# Side-chain preferences of an antibody Fv modelled against ribosomal protein uS8

The target was the bacterial small ribosomal subunit protein uS8: MENSIIDLVIRIKNGYMAKKEIIESPHSKYKEAILKKLMNLKFIESYSVKGKIKKNIIINLSYEEGNPAITDVKIFSKPGMRLYISYKNLKPVLSGFGYSVLSTSKGIMTDREAKKAKLGGELLFSFW

The starting antibody Fv was: VH: EVTLKESGPALVKPTQTLTLTCTFSGFSLSKSDVPAGWIRQPPGKALEWLANILNVLRKAYNPSLKNRLTISKDTSKNQVVLTMTNMDPVDTATYYCARHTESGALVWGQGTMVTVSS VL: DIQMTQSPSSLSASVGDRVTITCLASEDISDALAWYQQKPGKAPKLLIYAADKLESGVPSRFSGSGSGTDYTLTISSLQPEDFATYYCQQGEDARDTFGGGTKVEIK

A model of the two together, with the target as the first chain:
Amino acid sequence: MENSIIDLVIRIKNGYMAKKEIIESPHSKYKEAILKKLMNLKFIESYSVKGKIKKNIIINLSYEEGNPAITDVKIFSKPGMRLYISYKNLKPVLSGFGYSVLSTSKGIMTDREAKKAKLGGELLFSFW
Amino acid sequence: EVTLKESGPALVKPTQTLTLTCTFSGFSLSKSDVPAGWIRQPPGKALEWLANILNVLRKAYNPSLKNRLTISKDTSKNQVVLTMTNMDPVDTATYYCARHTESGALVWGQGTMVTVSS
Amino acid sequence: DIQMTQSPSSLSASVGDRVTITCLASEDISDALAWYQQKPGKAPKLLIYAADKLESGVPSRFSGSGSGTDYTLTISSLQPEDFATYYCQQGEDARDTFGGGTKVEIK
């Protein structure tokens, strides 16, 4: 997992811990793919891209009754220690309440999507 | 050692709301990322899952009962609470609370029998 | 929603018999499968977790096997204390779907 993606995941975790409504990250399409998964699973409220040449992603964090949608994250893959996993070895995160995010030959997938597609890949992080 | 104990009324009248409390000992719900939930078993019948909770935002309910069930955690009292509305005699059962292990298996409380009758 | 089909619903066996109980999941549950023993008036007791791992304190005559959608509990030599009802449970999707149970009775 690239250092810029680790930075994104840490910014999200820290944003929730600080109870921020909005956080920002420099844009990339890889980050956008990850944020789309988080939004579709309702772990962030929304994201938008601002700027024309130097783009930023504006991320709206999701709360209910003051509680963050993401409680914690665990990072697995790092630039010097990439972790690859077969779909057969994927296990549910917190009995299915959480998810893992993988980079596969067909793009960014959750552990459940990867299992259904029978695709292994780089295990990036899990969250819940 | 983590233990779970169910408490609540043994007898409920039809249409009333049932509130069941599961109290944890030897385990802190405020420091836990582990799901907990409720399962019931009518006399002589199979186990039926009711609801699971991770936190206030992440709950799961049995779809056939979703409109009648509410699950919550009270971390200050170290409790998981289930509320079930509009009770009917067919809801007579033993109600178990359970916590999930890291493998997703269940560790059960002793259960509490709830009878619904006039 | 994941459905769990457990078979048989009941069986009769003698002490010393090899007993096999099966559970079929409606979709791949990736070994997120547990087996429980329940005696009348008691809470279920965990026997096997993660499809094939024996819970501490459970006799080695109990074993679990299978993968994907097909899972099996085997009792290699049935003992008098093993006459009970057995349940499988999937834990893949935050819902604790149970099989219908298998009552093991003395023949």
């Amino acid at each position: 997992m690239e250092n810029s993606i680790i930075d994104l995941v840490i910014r999200i975790k820290n944003g929730y811990m600080a109870k921020k409504e909005i956080i920002e990250s420099p844009h990339s399409k890889y980050k956008e793919a990850i944020l789309k998964k988080l939004m579709n699973l309702k772990f962030i409220e929304s994201y938008s891209v601002k700027g024309k040449i130097k783009k930023n992603i504006i991320i709206n964090l999701s709360y209910e009754e003051g509680n963050p949608a993401i409680t914690d994250v665990k990072i697995f893959s790092k630039p010097g220690m990439r972790l690859y996993i077969s779909y057969k070895n994927l296990k549910p995160v917190l009995s299915g309440f959480g998810y893992s995010v993988l980079s596969t030959s067909k793009g960014i997938m959750t552990d459940r999507e990867a299992k259904k597609a029978k695709l292994g890949g780089e295990l990036l992080f899990s969250f819940w | 050692e983590v233990t779970l104990k169910e408490s609540g009324p043994a007898l409920v009248k039809p249409t009333q709301t049932l509130t069941l409390t599961c109290t944890f000992s030897g385990f802190s719900l405020s420091k836990s990322d582990v799901p907990a939930g409720w399962i019931r078993q009518p006399p002589g019948k199979a186990l039926e899952w009711l609801a699971n909770i991770l936190n206030v935002l992440r709950k799961a309910y049995n779809p056939s009962l979703k409109n009648r069930l509410t699950i919550s955690k009270d971390t200050s009292k170290n409790q998981v609470v289930l509320t079930m509305t509009n009770m009917d005699p067919v809801d007579t059962a033993t109600y178990y609370c359970a916590r999930h292990t890291e493998s997703g298996a269940l560790v059960w409380g002793q259960g509490t029998m709830v009878t619904v009758s006039s | 929603d994941i459905q769990m089909t457990q078979s048989p619903s009941s069986l009769s066996a003698s002490v010393g018999d090899r007993v096999t109980i099966t559970c079929l999941a409606s979709e791949d549950i990736s070994d997120a499968l547990a087996w429980y023993q329940q005696k009348p008036g008691k809470a279920p007791k965990l026997l096997i977790y993660a499809a094939d791992k024996l819970e501490s304190g459970v006799p080695s005559r109990f074993s679990g096997s299978g993968s994907g959608t097909d899972y099996t509990l085997t009792i290699s030599s049935l003992q008098p204390e093993d006459f009970a009802t057995y349940y499988c449970q999937q834990g893949e999707d935050a819902r604790d779907t149970f099989g219908g149970g298998t009552k093991v009775e003395i023949k």

The site consisted mostly of target loops. Heavy CDR-H2 lay against Glu64, Asn67, Pro68, Ala69 and Thr71, and shared the hydrophobic Leu94 and Phe97 with heavy Pro35. Ser95 formed hydrogen bonds with heavy His100 and light Ala94, and the light chain also reached Pro92 and the helical Lys115.

Antibody residues are labelled heavy or light and numbered sequentially along each chain; unlabelled residues belong to the target. All structures and binding effects described here were computed, and none was measured.

## 1. Heavy Ala60Met

Heavy Ala60Met, in CDR-H2, left predicted affinity about the same. Methionine, like alanine, only grazed Phe97 despite its greater length. The starting Fv remained the working design.

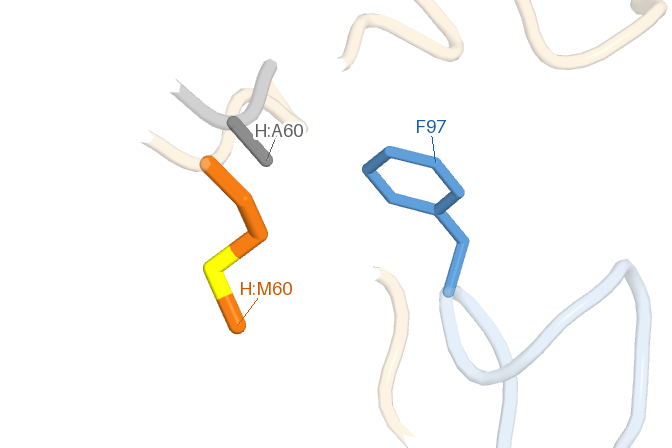
Heavy Ala60Met beside Phe97, with the old side chain gray, the new one orange and target residues blue. Throughout, dashed lines are the polar contacts of just the one model drawn; the text counts only contacts that most of the models share.

## 2. Light Glu27Gln

The CDR-L1 edit light Glu27Gln was computed to be neutral and was not kept. Neither residue made steady contact with the target, which probably explains why the charge was dispensable.

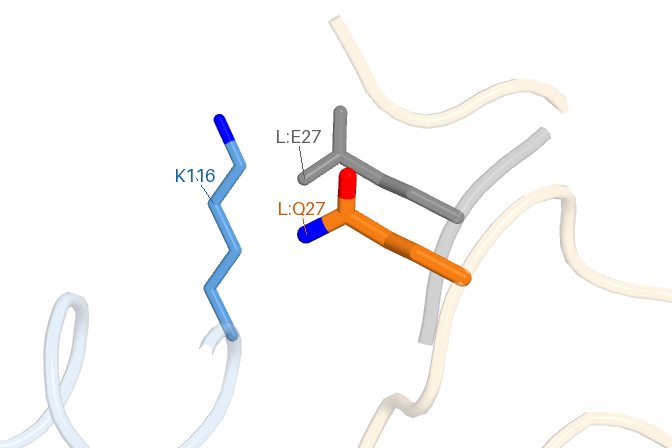
Light Glu27Gln, shown with Lys116.

## 3. Heavy Asp33Trp

The heavy Asp33Trp mutant was predicted to bind about as well as the working design and was set aside. This CDR-H1 position exchanged a hydrogen bond to Trp128 for packing against Thr71 and Leu94, and the two changes may have offset each other.

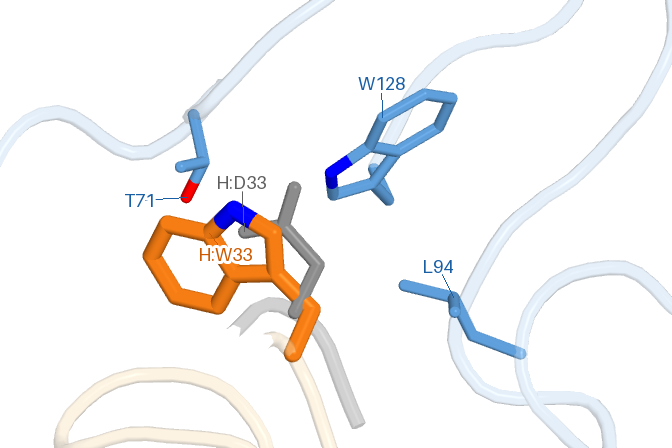
Heavy Asp33Trp with Thr71, Leu94 and Trp128.

## 4. Heavy Val56Leu

Heavy Val56Leu made little difference to the modelled interface and was dropped. Both aliphatic side chains rested against Asn67 from CDR-H2, and the extra carbon found no new partner.

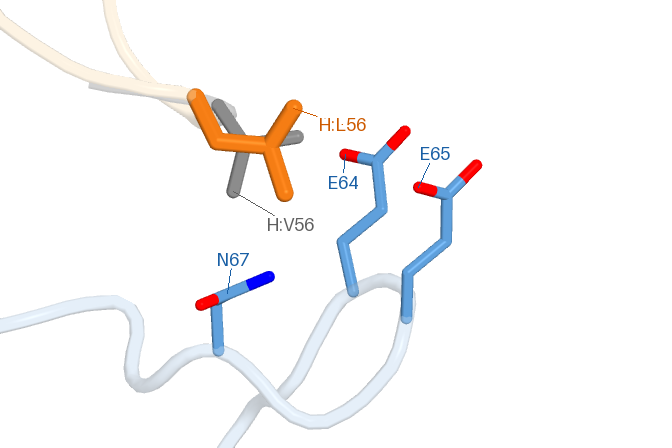
Heavy Val56Leu with Glu64, Glu65 and Asn67.

## 5. Heavy Leu57Pro

The modelled interface improved with heavy Leu57Pro, which entered the working design. Proline retained leucine's contacts with Glu64, Asn67 and Ala69 but not Pro68. Nearby, heavy Val56 reached Glu65 and heavy Arg58 gained a hydrogen bond to the Lys42 backbone, while light Ala94 lost contact with Gly96. Proline restricts backbone rotation and may have held CDR-H2 in a shape that placed its neighbours better.

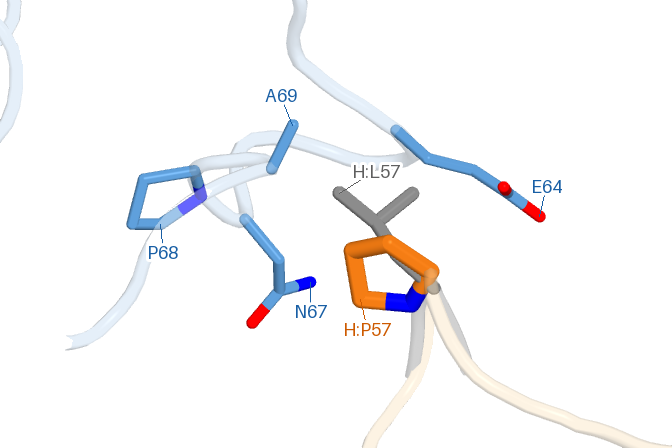
Heavy Leu57Pro with Glu64, Asn67, Pro68 and Ala69.

## 6. Heavy Val56Ser

Predicted affinity was lower with heavy Val56Ser, so valine stayed. Serine formed a hydrogen bond to Asn67 but gave up valine's packing against Glu64 and Glu65. Heavy Pro57 also lost Ala69, and heavy Arg58 its bond to Lys42, suggesting that the small polar residue unsettled the loop.

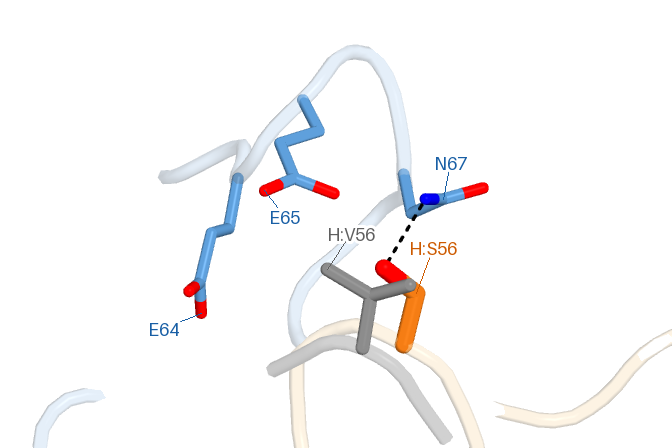
Heavy Val56Ser with Glu64, Glu65 and Asn67.

## 7. Heavy Arg58Gln

Heavy Arg58Gln was computed to be unfavorable and was rejected. The CDR-H2 arginine had donated hydrogen bonds to the backbones of Lys42 and Ala69 while lying against Phe43 and Phe97. Glutamine kept only the Phe97 contact, plausibly because it lacks arginine's reach and guanidinium group.

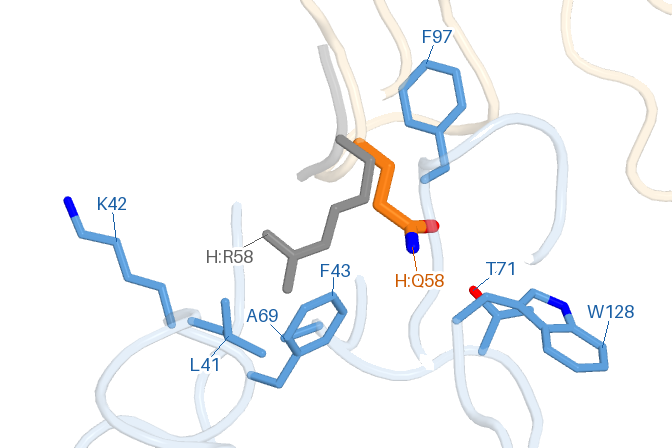
Heavy Arg58Gln among target residues including Lys42, Phe43, Ala69 and Phe97.

## 8. Light Ala94Pro

Light Ala94Pro, in CDR-L3, hardly altered predicted binding and was not retained. Alanine's backbone hydrogen bond with Ser95 disappeared. Proline kept the Phe97 contact and added Gly96, while heavy Ala60 settled against Phe97, so packing may have compensated.

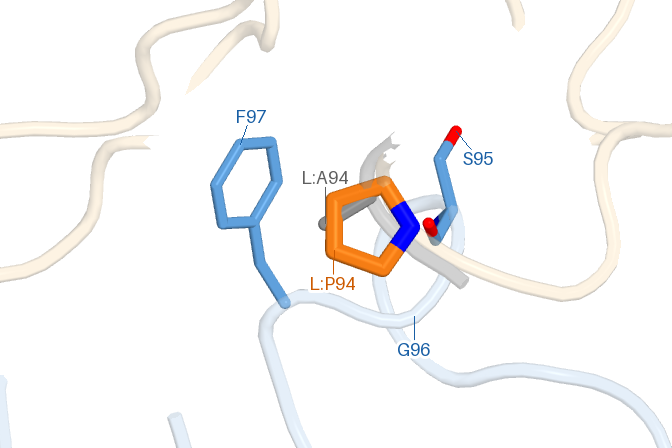
Light Ala94Pro with Ser95, Gly96 and Phe97.

## 9. Light Asp93Gln

By the model, the light Asp93Gln mutant was about as likely to bind as the working design, which stood. The CDR-L3 aspartate had only brushed Ser95, Gly96 and Arg112. Glutamine leaned on Arg112, but light Ser30 lost its packing with Lys115, perhaps an even exchange.

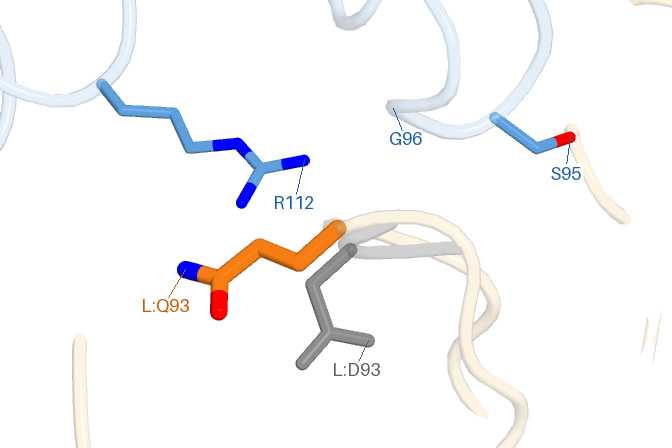
Light Asp93Gln with Ser95, Gly96 and Arg112.

## 10. Heavy Arg58Trp

The heavy Arg58Trp mutant was predicted to bind far worse and was discarded. It could not be placed reliably on the target, so its contacts were unknown. A bulky, rigid indole presumably could not reproduce arginine's reach past Phe43 and Phe97 to the target backbone.

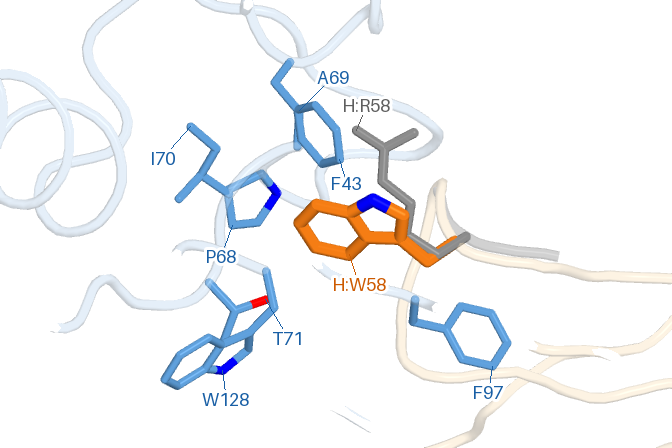
Heavy Arg58Trp among target residues including Phe43, Ala69 and Phe97.

## 11. Heavy Val56Lys

With heavy Val56Lys the modelled interface deteriorated, and valine was again kept. Lysine formed a salt bridge with Glu65 and still touched Asn67, but packing against both glutamates was lost. As with serine, heavy Pro57 parted from Ala69. Complementary charge apparently did not make up for a poorer fit.

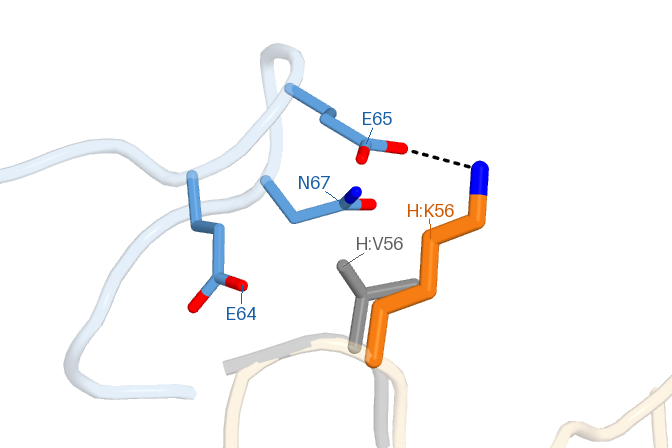
Heavy Val56Lys with Glu64, Glu65 and Asn67.

## 12. Light Ala94Thr

Predicted affinity held steady with light Ala94Thr, which was not adopted. Like proline, threonine lay against Gly96 and Phe97 without the backbone bond to Ser95, again suggesting that this bond was replaceable.

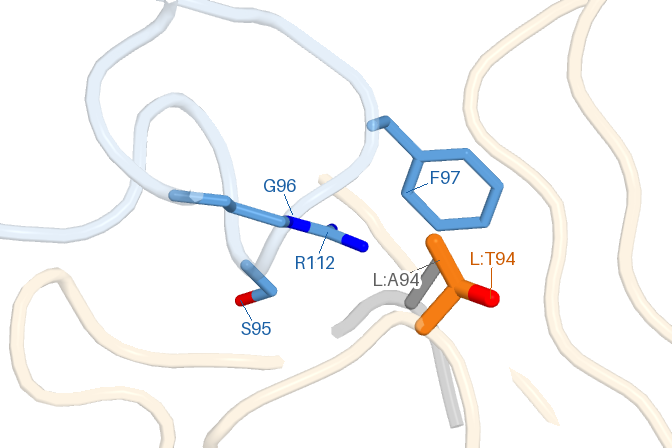
Light Ala94Thr with Ser95, Gly96, Phe97 and Arg112.

## 13. Light Glu92Tyr

Light Glu92Tyr gave higher predicted affinity and was carried forward. The CDR-L3 glutamate, paired with Lys115 in the starting Fv, by now only skimmed Pro92, Ser95 and Gly96. Tyrosine packed against Pro92 and Arg112, both suitable partners for an aromatic ring. Light Asp28 gained packing and a salt bridge with Lys115, whereas light Ser30 ceased to pack there. The ring's contacts, the new ion pair or both may have been responsible.

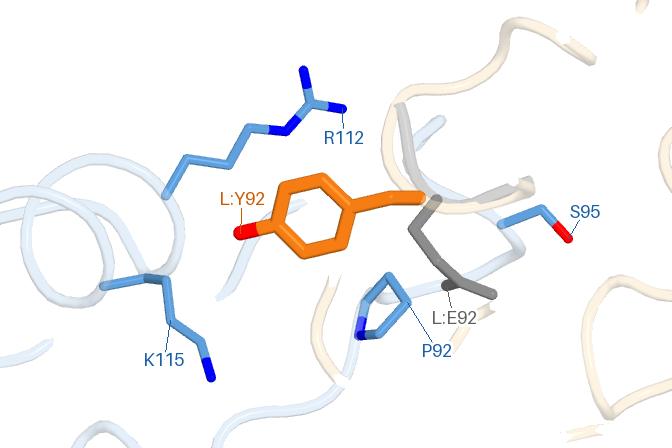
Light Glu92Tyr with target Pro92, Ser95, Arg112 and Lys115.

## 14. Light Ser30Asp

Light Ser30Asp was computed to be strongly unfavorable and was rejected. The CDR-L1 serine had formed hydrogen bonds to the Leu90 backbone and to Lys115. Aspartate packed against Lys115 and formed a salt bridge with it, but lost the backbone bond. A likely reason is that a charged carboxylate, unlike a hydroxyl, cannot donate a hydrogen bond to a carbonyl.

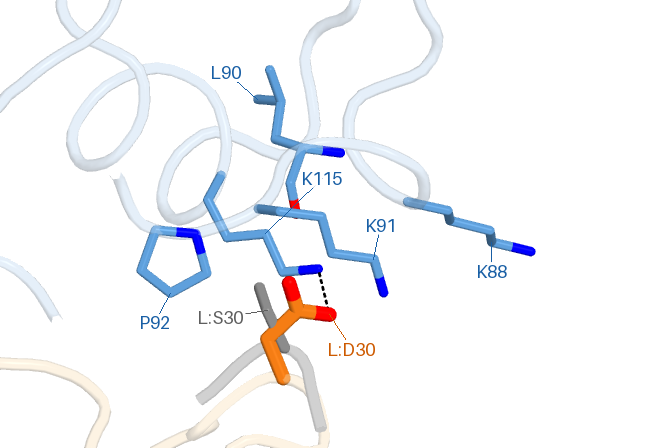
Light Ser30Asp with Lys88, Leu90, Lys91, Pro92 and Lys115.

## 15. Light Gly91Thr

Light Gly91Thr had no appreciable effect on predicted binding and was left out. Glycine had made glancing contact with Pro92 and Ser95 from CDR-L3. Threonine sat against Ser95, apparently too small a gain to matter.

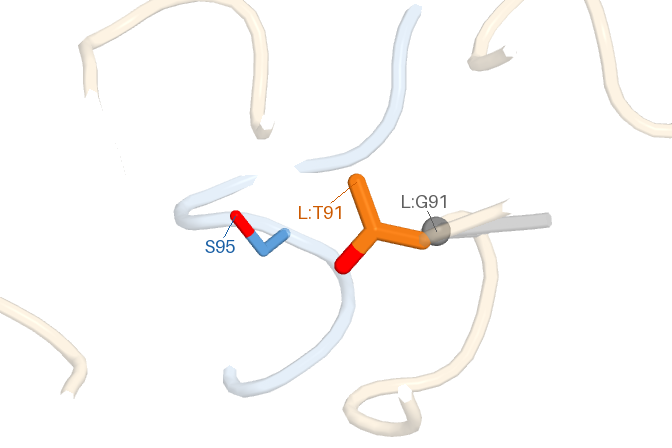
Light Gly91Thr beside Ser95.

## 16. Light Asp96Thr

The light Asp96Thr mutant was more likely to bind, by the model, and became the working design. Neither residue at this CDR-L3 position touched the target steadily, so direct contacts did not explain the result. Light Asp93 did gain a salt bridge with Arg112, which may reflect an indirect change in the loop's shape or electrostatics.

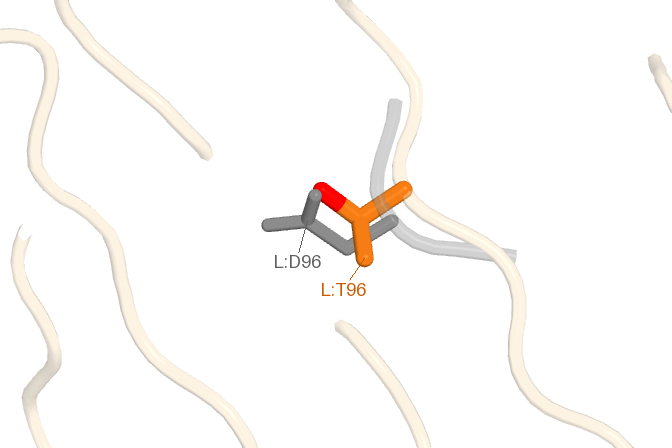
Light Asp96Thr, with no target residue near enough to be drawn.

## 17. Heavy Val56Pro

Heavy Val56Pro was predicted to be roughly neutral, leaving the working design unchanged. Proline touched Asn67 but not Glu64 or Glu65, while heavy Asp33 gained packing and a hydrogen bond with Trp128. Valine's contacts with the glutamates thus seemed either dispensable or compensated.

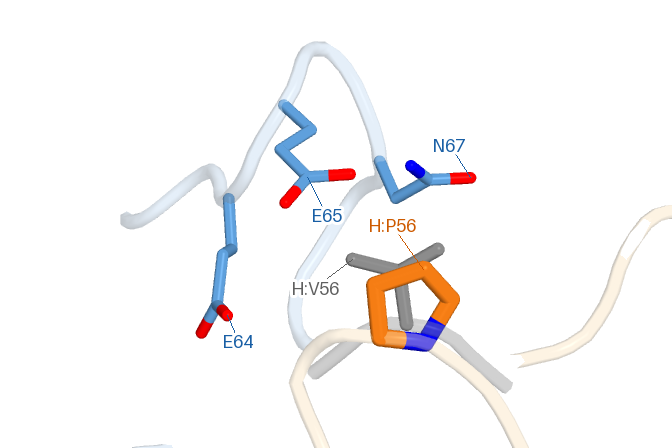
Heavy Val56Pro with Glu64, Glu65 and Asn67.

## The final design and what the predictions favor

The best design combined heavy Leu57Pro with light Glu92Tyr/Asp96Thr: VH: EVTLKESGPALVKPTQTLTLTCTFSGFSLSKSDVPAGWIRQPPGKALEWLANILNVPRKAYNPSLKNRLTISKDTSKNQVVLTMTNMDPVDTATYYCARHTESGALVWGQGTMVTVSS VL: DIQMTQSPSSLSASVGDRVTITCLASEDISDALAWYQQKPGKAPKLLIYAADKLESGVPSRFSGSGSGTDYTLTISSLQPEDFATYYCQQGYDARTTFGGGTKVEIK

It was predicted to bind far better than the starting Fv, and its interface was modelled with confidence.

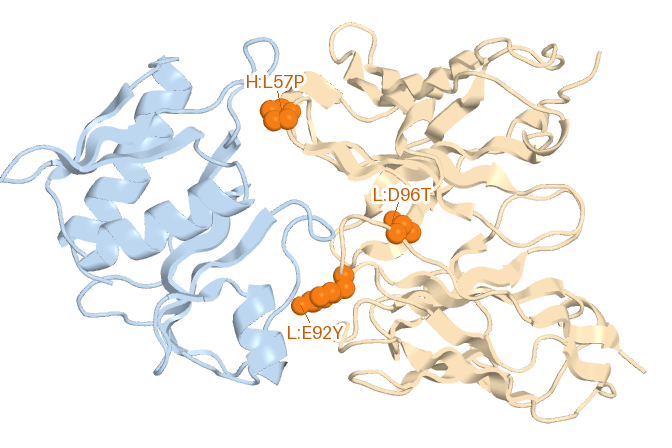
The final complex, with uS8 pale blue, the Fv pale orange and side chains that differ from the start as orange spheres.

The predictions favored a binder that covered Leu94 and Phe97, here with the nonpolar heavy Pro35 and heavy Leu54, and offered hydrogen bonds to Thr71 and Ser95 through heavy Asn55 and heavy His100, although these positions were not varied. The clearest requirements were side chains that bonded to the target backbone: a long arginine at heavy 58 and a small serine hydroxyl at light 30.

Against the loop from Glu64 to Ala69, the model preferred proline at heavy 57 and a nonpolar residue at heavy 56. On the light chain it favored tyrosine at light 92, resting on target Pro92, and threonine over aspartate at light 96. Aspartates at light 28, 31 and 93 paired with Lys115, Lys91 and Arg112, respectively. Heavy 33 and 60 and light 27, 91 and 94 tolerated the replacements tried.

The choices to avoid, by the model, were tryptophan at heavy 58 and aspartate at light 30, followed by glutamine at heavy 58 and serine or lysine at heavy 56. A new salt bridge was no assurance of higher predicted affinity when it displaced a backbone hydrogen bond or disturbed neighbouring packing.